# Fitting an antibody to a zinc-ribbon domain protein

The surface covered by this antibody Fv was largely helical. The light chain lay over a polar, charged patch and reached a group of aromatic side chains, while the heavy chain met a mixture of aliphatic and polar residues. The target was a zinc-ribbon domain containing protein from Gammaproteobacteria.

Target sequence: MNKVPLNRNEYSQESKRSVGHEFLAAYYEDIKYVCIKCDSEAVFLAQDQKQAYEVRKEYMWIERNLCYICWKQMRAIKAELYRVEREYCENKPKALSNKEFLTQWLGMLDLYPKFGKKANFARIDFVKKHLANNVR

Starting antibody: VH: QITLKESGPTLVKPTQTLTLTCTFSGFSRSDGVHEDSWIRQPPGKALEWLASILVFNIKSYNPSLKSRLTVTKDTSKNQVVLTMTNMDPVDTATYYCARLSPNSKIYWGQGTLVTVSS VL: DIQMTQSPSSLSTSVGDRVTITCRASQDVYSYFAWYQQKPGKAPKLLIYDAITLHSGVASRFSGSGSGTDFTFTISSLQPEDVATYFCQQDYGDSWTFGQGTKLEIK

All structures and binding effects described here were computed, and none was measured. Residues are numbered sequentially along each chain, without an antibody numbering scheme. Each candidate was built on the current lead, the best design up to that point, and compared with it.

## The CDR3 loops and the helix around target Tyr68

The light-chain replacement Y92R left predicted binding essentially unchanged, and the starting design remained the lead. In CDR-L3, Tyr92 had rested against target Trp71 and hydrogen-bonded to target Arg56, with its backbone bonding to target Tyr68. Arginine only grazed Tyr68. The contacts did not explain why these losses cost so little.

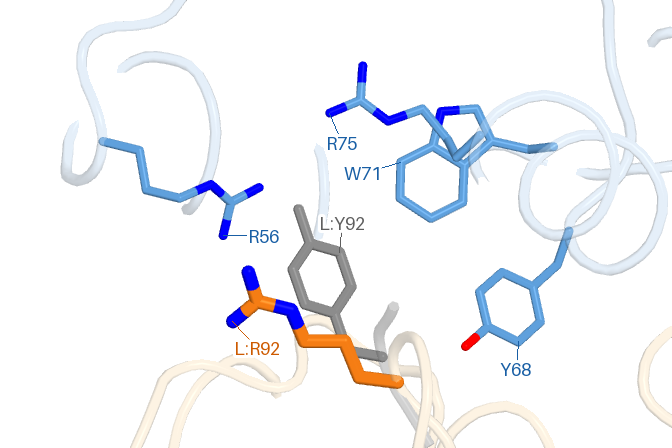
Light-chain Y92R, with the old side chain in gray, the new one in orange, and target Arg56, Tyr68, Trp71 and Arg75 in blue. These views use one predicted model apiece and draw its polar contacts as dashes; the discussion ignores those that don't recur across predictions.

With heavy-chain S101D, the antibody was predicted to bind more tightly, and this candidate became the lead. Serine and aspartate alike made only marginal contact with target Ile69 from this CDR-H3 position. Elsewhere, heavy-chain Pro102 settled against target Cys67, and heavy-chain Phe56 against target Gln73. Aspartate may therefore have acted indirectly, by adjusting how the loops sat.

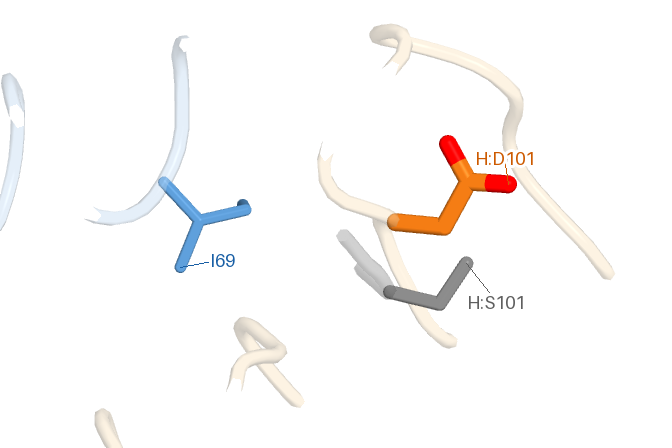
Heavy-chain S101D beside target Ile69.

Light-chain Y32R and D91H together improved predicted binding, and both were carried forward. Arg32 in CDR-L1 lay against target Tyr68, as the tyrosine had. His91 in CDR-L3 preserved the aspartate's packing and hydrogen bond with Tyr68, along with backbone bonds to target Tyr68 and Lys72. Light-chain Tyr30 gained contact with target Gln51. A more positive light-chain surface may have suited the region around target Asp48, but neither replacement could be credited alone.

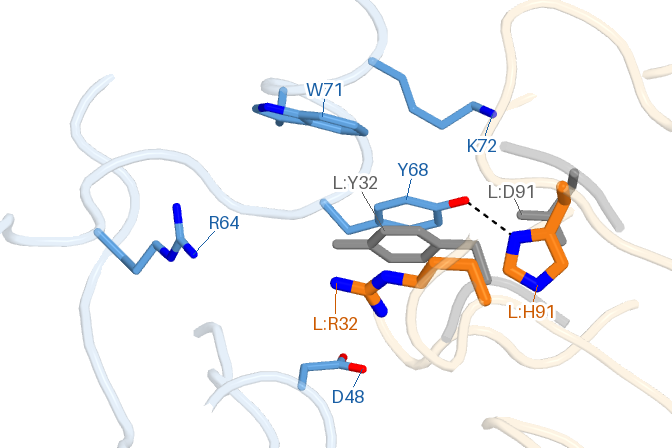
Light-chain Y32R and D91H with target Asp48, Arg64, Tyr68, Trp71 and Lys72.

## Around target Ile69, Tyr68 and Lys72

Heavy-chain V33M made no appreciable difference to predicted binding and was not kept. Val33 in CDR-H1 already touched target Cys38 and Ile69, and the longer, more flexible methionine also reached Cys70. Extending a nonpolar contact was not enough to improve the design.

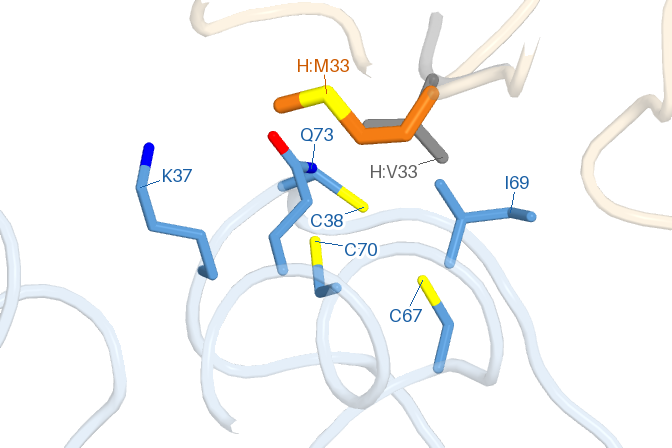
Heavy-chain V33M near target Cys38, Ile69 and Cys70.

The candidate carrying light-chain H91Y was predicted to bind more weakly, so histidine stayed. Tyrosine retained the backbone bond to target Tyr68 but lost the side-chain hydrogen bond and packing there, as well as the backbone bond to target Lys72. Its larger ring probably could not place a polar group where histidine or aspartate had.

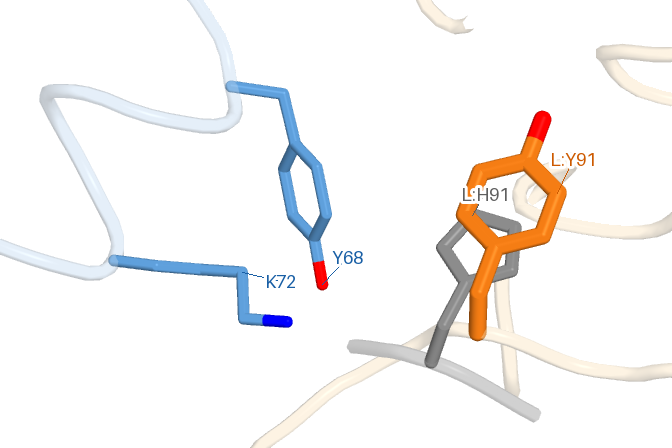
Light-chain H91Y beside target Tyr68 and Lys72.

Combining heavy-chain L54F with light-chain R32Y and H91Q greatly reduced predicted binding, and the current lead stood. In CDR-H2, Phe54 added target Lys72 to the Gln73 contact made by leucine. Tyr32 lay against target Tyr68 as arginine had, but without the positive charge. Gln91 kept histidine's backbone bonds and packing while losing its side-chain hydrogen bond to Tyr68. Light-chain Asp28 also let go of target Gln51, and light-chain Asp50 of target Leu45. The lost contacts pointed toward the light chain, although the three effects could not be separated.

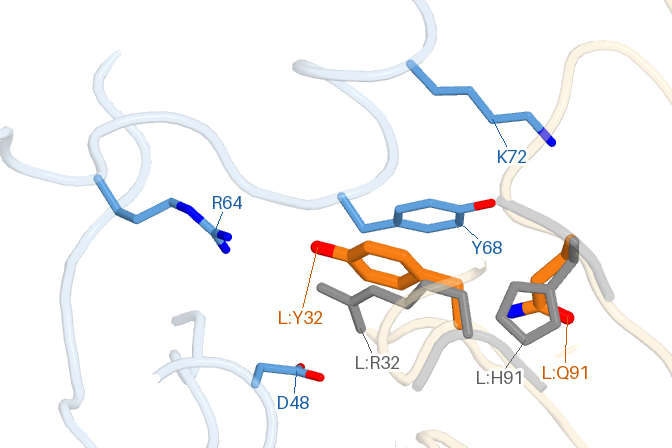
Light-chain H91Q and R32Y with target Asp48, Arg64, Tyr68 and Lys72.

## CDR-L2 and target Gln47

Predicted binding was about the same after light-chain I52T, which was not adopted. Isoleucine had only brushed target Asn2 and Gln47, and the smaller, polar threonine brushed Gln47 alone. With so little contact, this position seemed to have little to gain or lose from the exchange.

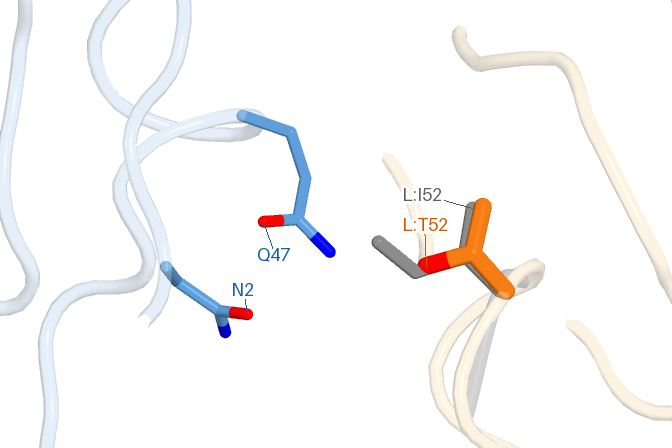
Light-chain I52T near target Asn2 and Gln47.

## The heavy-chain loops over target Ile69 and Gln73

A candidate with heavy-chain V33I, H34F and L54F was predicted to bind better and became the current lead. Ile33 kept valine's contacts with target Cys38 and Ile69, while Phe34, like histidine, scarcely reached Ile69. Phe54 spread across target Ile69, Lys72 and Gln73, where leucine had met only Gln73. Heavy-chain Ile58 also gained contact with Gln73.

An aromatic ring can cover the carbon-rich stems of lysine and glutamine, so fuller nonpolar packing was a plausible cause. The gain belonged to the group, however, and L54F had also appeared in a candidate predicted to bind far worse. It came despite heavy-chain framework Lys66 approaching the similarly charged target Arg83.

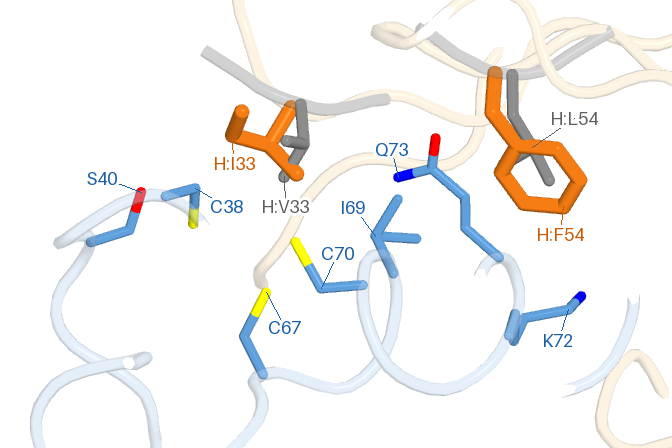
Heavy-chain V33I and L54F with target Cys38, Ile69, Lys72 and Gln73.

## The light-chain loops from target Asp48 to Arg75

Light-chain S31N reduced predicted binding and was set aside. Ser31 in CDR-L1 had nestled against target Gln47 and hydrogen-bonded to target Asp48 through both backbone and side chain. Asparagine hardly touched Asp48, and neighboring light-chain Asp28 and Tyr30 lost contacts with target Gln51 and Asp48, respectively. The short hydroxyl apparently allowed a close approach that the longer amide could not reproduce.

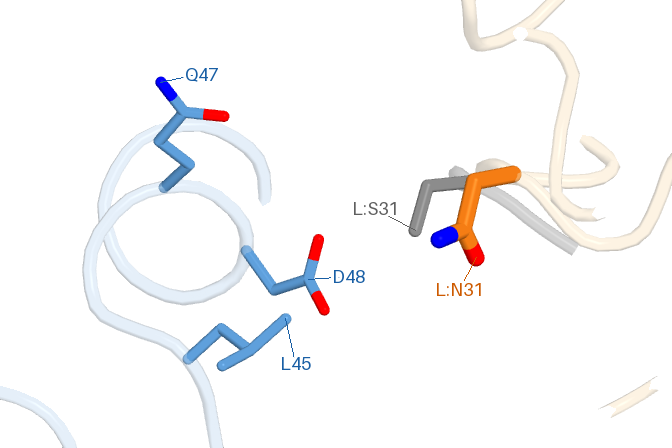
Light-chain S31N beside target Leu45, Gln47 and Asp48.

When light-chain S31Y was paired with Y92S, the antibody was predicted to bind far worse, and neither was kept. In the lead, Ser31 bonded to target Asp48, while Tyr92 lay against target Trp71 and made backbone bonds to target Tyr68 and Arg75. This candidate could not be placed reliably on the target, so its contacts were unknown. Crowding at position 31 and lost bulk at 92 were possible causes.

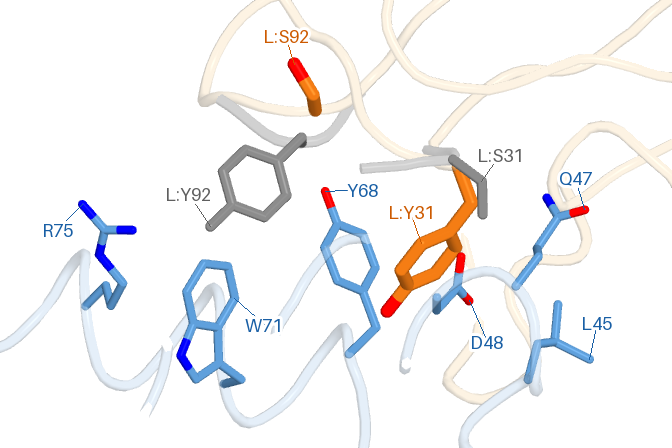
Light-chain S31Y and Y92S with target Gln47, Asp48, Tyr68, Trp71 and Arg75.

Heavy-chain G32P with light-chain Y92S and D94Y gave a candidate predicted to bind more weakly, leaving the lead in place. Neither glycine nor proline at heavy-chain position 32 made lasting target contact. Ser92 hydrogen-bonded to target Tyr68 but gave up the Trp71 packing and the backbone bond to Arg75. Tyr94 lay against target Lys72 and Ala76 and bonded to their backbone, at the expense of aspartate's salt bridge to Arg75. Heavy-chain Phe56 also lost its hold on target Lys37 and Gln73. These losses seemed to outweigh the gains, which included a salt bridge from light-chain Arg32 to target Asp48.

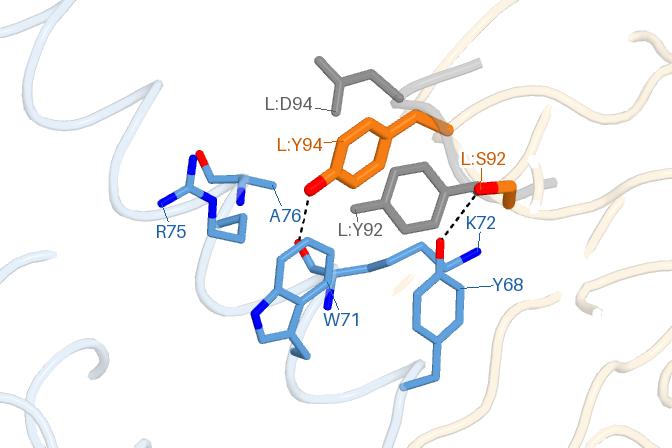
Light-chain Y92S and D94Y with target Tyr68, Trp71, Lys72, Arg75 and Ala76.

## The patches around target Ile77 and Arg56

Predicted binding was sharply reduced by heavy-chain F34M, I58E and L100F together, and the set was dropped. Met34 remained as peripheral to target Ile69 as phenylalanine had been, while Phe100 in CDR-H3 kept leucine's Ile69 contact and added target Tyr68. In CDR-H2, Ile58 had fitted against target Gln73, Ile77 and Leu111, whereas glutamate only skimmed Gln73, Ala76 and Ile77. A charge on this largely nonpolar patch was a likely liability, though it was not tested alone. Light-chain His91 and Tyr92 also lost hydrogen bonds to target Tyr68 and Arg75, respectively.

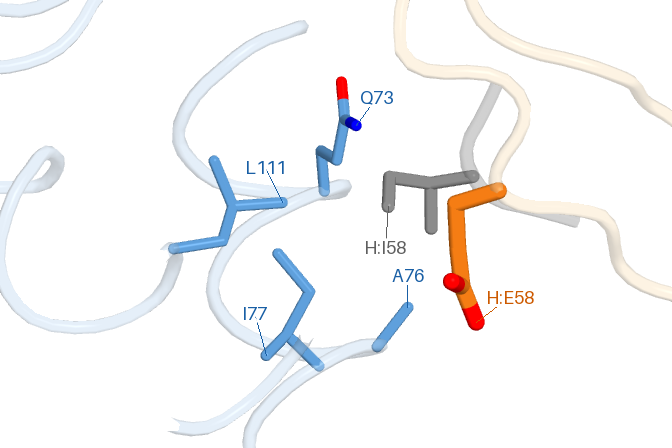
Heavy-chain I58E near target Gln73, Ala76, Ile77 and Leu111.

Heavy-chain F54Y and I58V, together with light-chain Y30W, left predicted binding roughly unchanged, so the current lead was retained. Tyr54 covered the same residues as phenylalanine, and the shorter Val58 kept target Gln73 and Ile77 but no longer reached Leu111. Trp30 preserved tyrosine's packing over target Asp48, Gln51, Ala52 and Arg56 without its hydrogen bonds to Arg56 and Glu58. Keeping each side chain's aromatic or aliphatic character appeared sufficient in this combination.

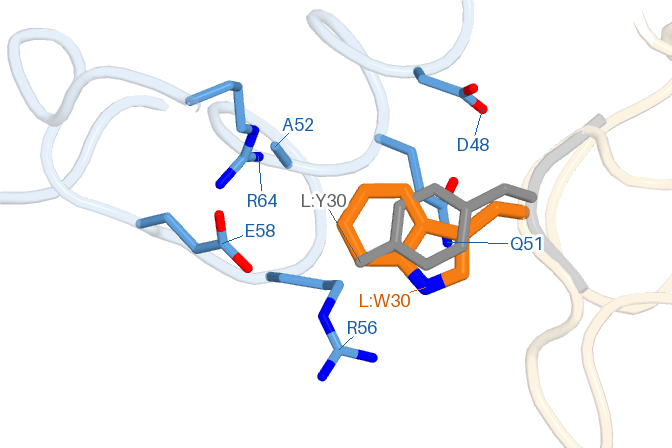
Light-chain Y30W with target Asp48, Gln51, Ala52, Arg56 and Glu58.

## CDR-L3 and target Trp71

With light-chain Y92A alone, the antibody was predicted to bind worse, and tyrosine was retained. Alanine kept the backbone bond to target Tyr68 but lost the one to Arg75 and the packing against Trp71. Heavy-chain Phe56 and Ile58 also lost contact with target Gln73. Since arginine had been tolerated in the starting design without Trp71 packing, side-chain size may have mattered more than the ring itself.

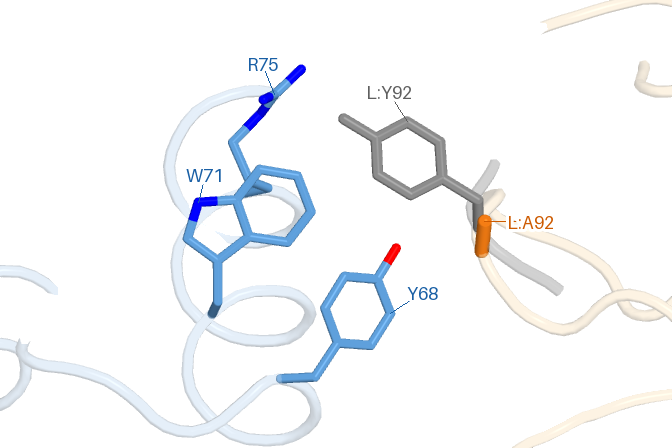
Light-chain Y92A beside target Tyr68, Trp71 and Arg75.

## The whole interface

The best design carried heavy-chain V33I, H34F, L54F and S101D with light-chain Y32R and D91H. It was predicted to bind far more tightly than the starting antibody, and its interface was modelled with confidence.

Final antibody: VH: QITLKESGPTLVKPTQTLTLTCTFSGFSRSDGIFEDSWIRQPPGKALEWLASIFVFNIKSYNPSLKSRLTVTKDTSKNQVVLTMTNMDPVDTATYYCARLDPNSKIYWGQGTLVTVSS VL: DIQMTQSPSSLSTSVGDRVTITCRASQDVYSRFAWYQQKPGKAPKLLIYDAITLHSGVASRFSGSGSGTDFTFTISSLQPEDVATYFCQQHYGDSWTFGQGTKLEIK

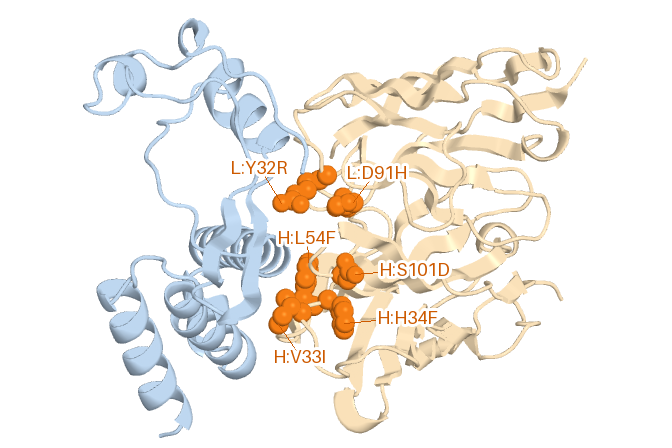
The final complex, with the target in pale blue, the antibody in pale orange, and side chains that differ from the start as orange spheres.

On the light chain, the predictions favored a small hydrogen-bonding serine at 31 against target Asp48, an aromatic residue at 30, and a large side chain at 92. Arg32 and His91 were favored as a pair around target Tyr68. Light-chain Asp28 and Asp94 supplied salt bridges to target Arg56 and Arg75, as heavy-chain Glu35 did to target Lys72, though none was tested alone.

On the heavy chain, they favored aspartate at 101 and nonpolar coverage from target Ile69 to Ile77, with aliphatic residues at 33 and 58 and an aromatic ring at 54, accompanied by Phe34. They argued against enlarging light-chain Ser31, placing tyrosine at light-chain 91, shrinking light-chain 92 to a small residue and, less certainly, putting a negative charge at heavy-chain 58.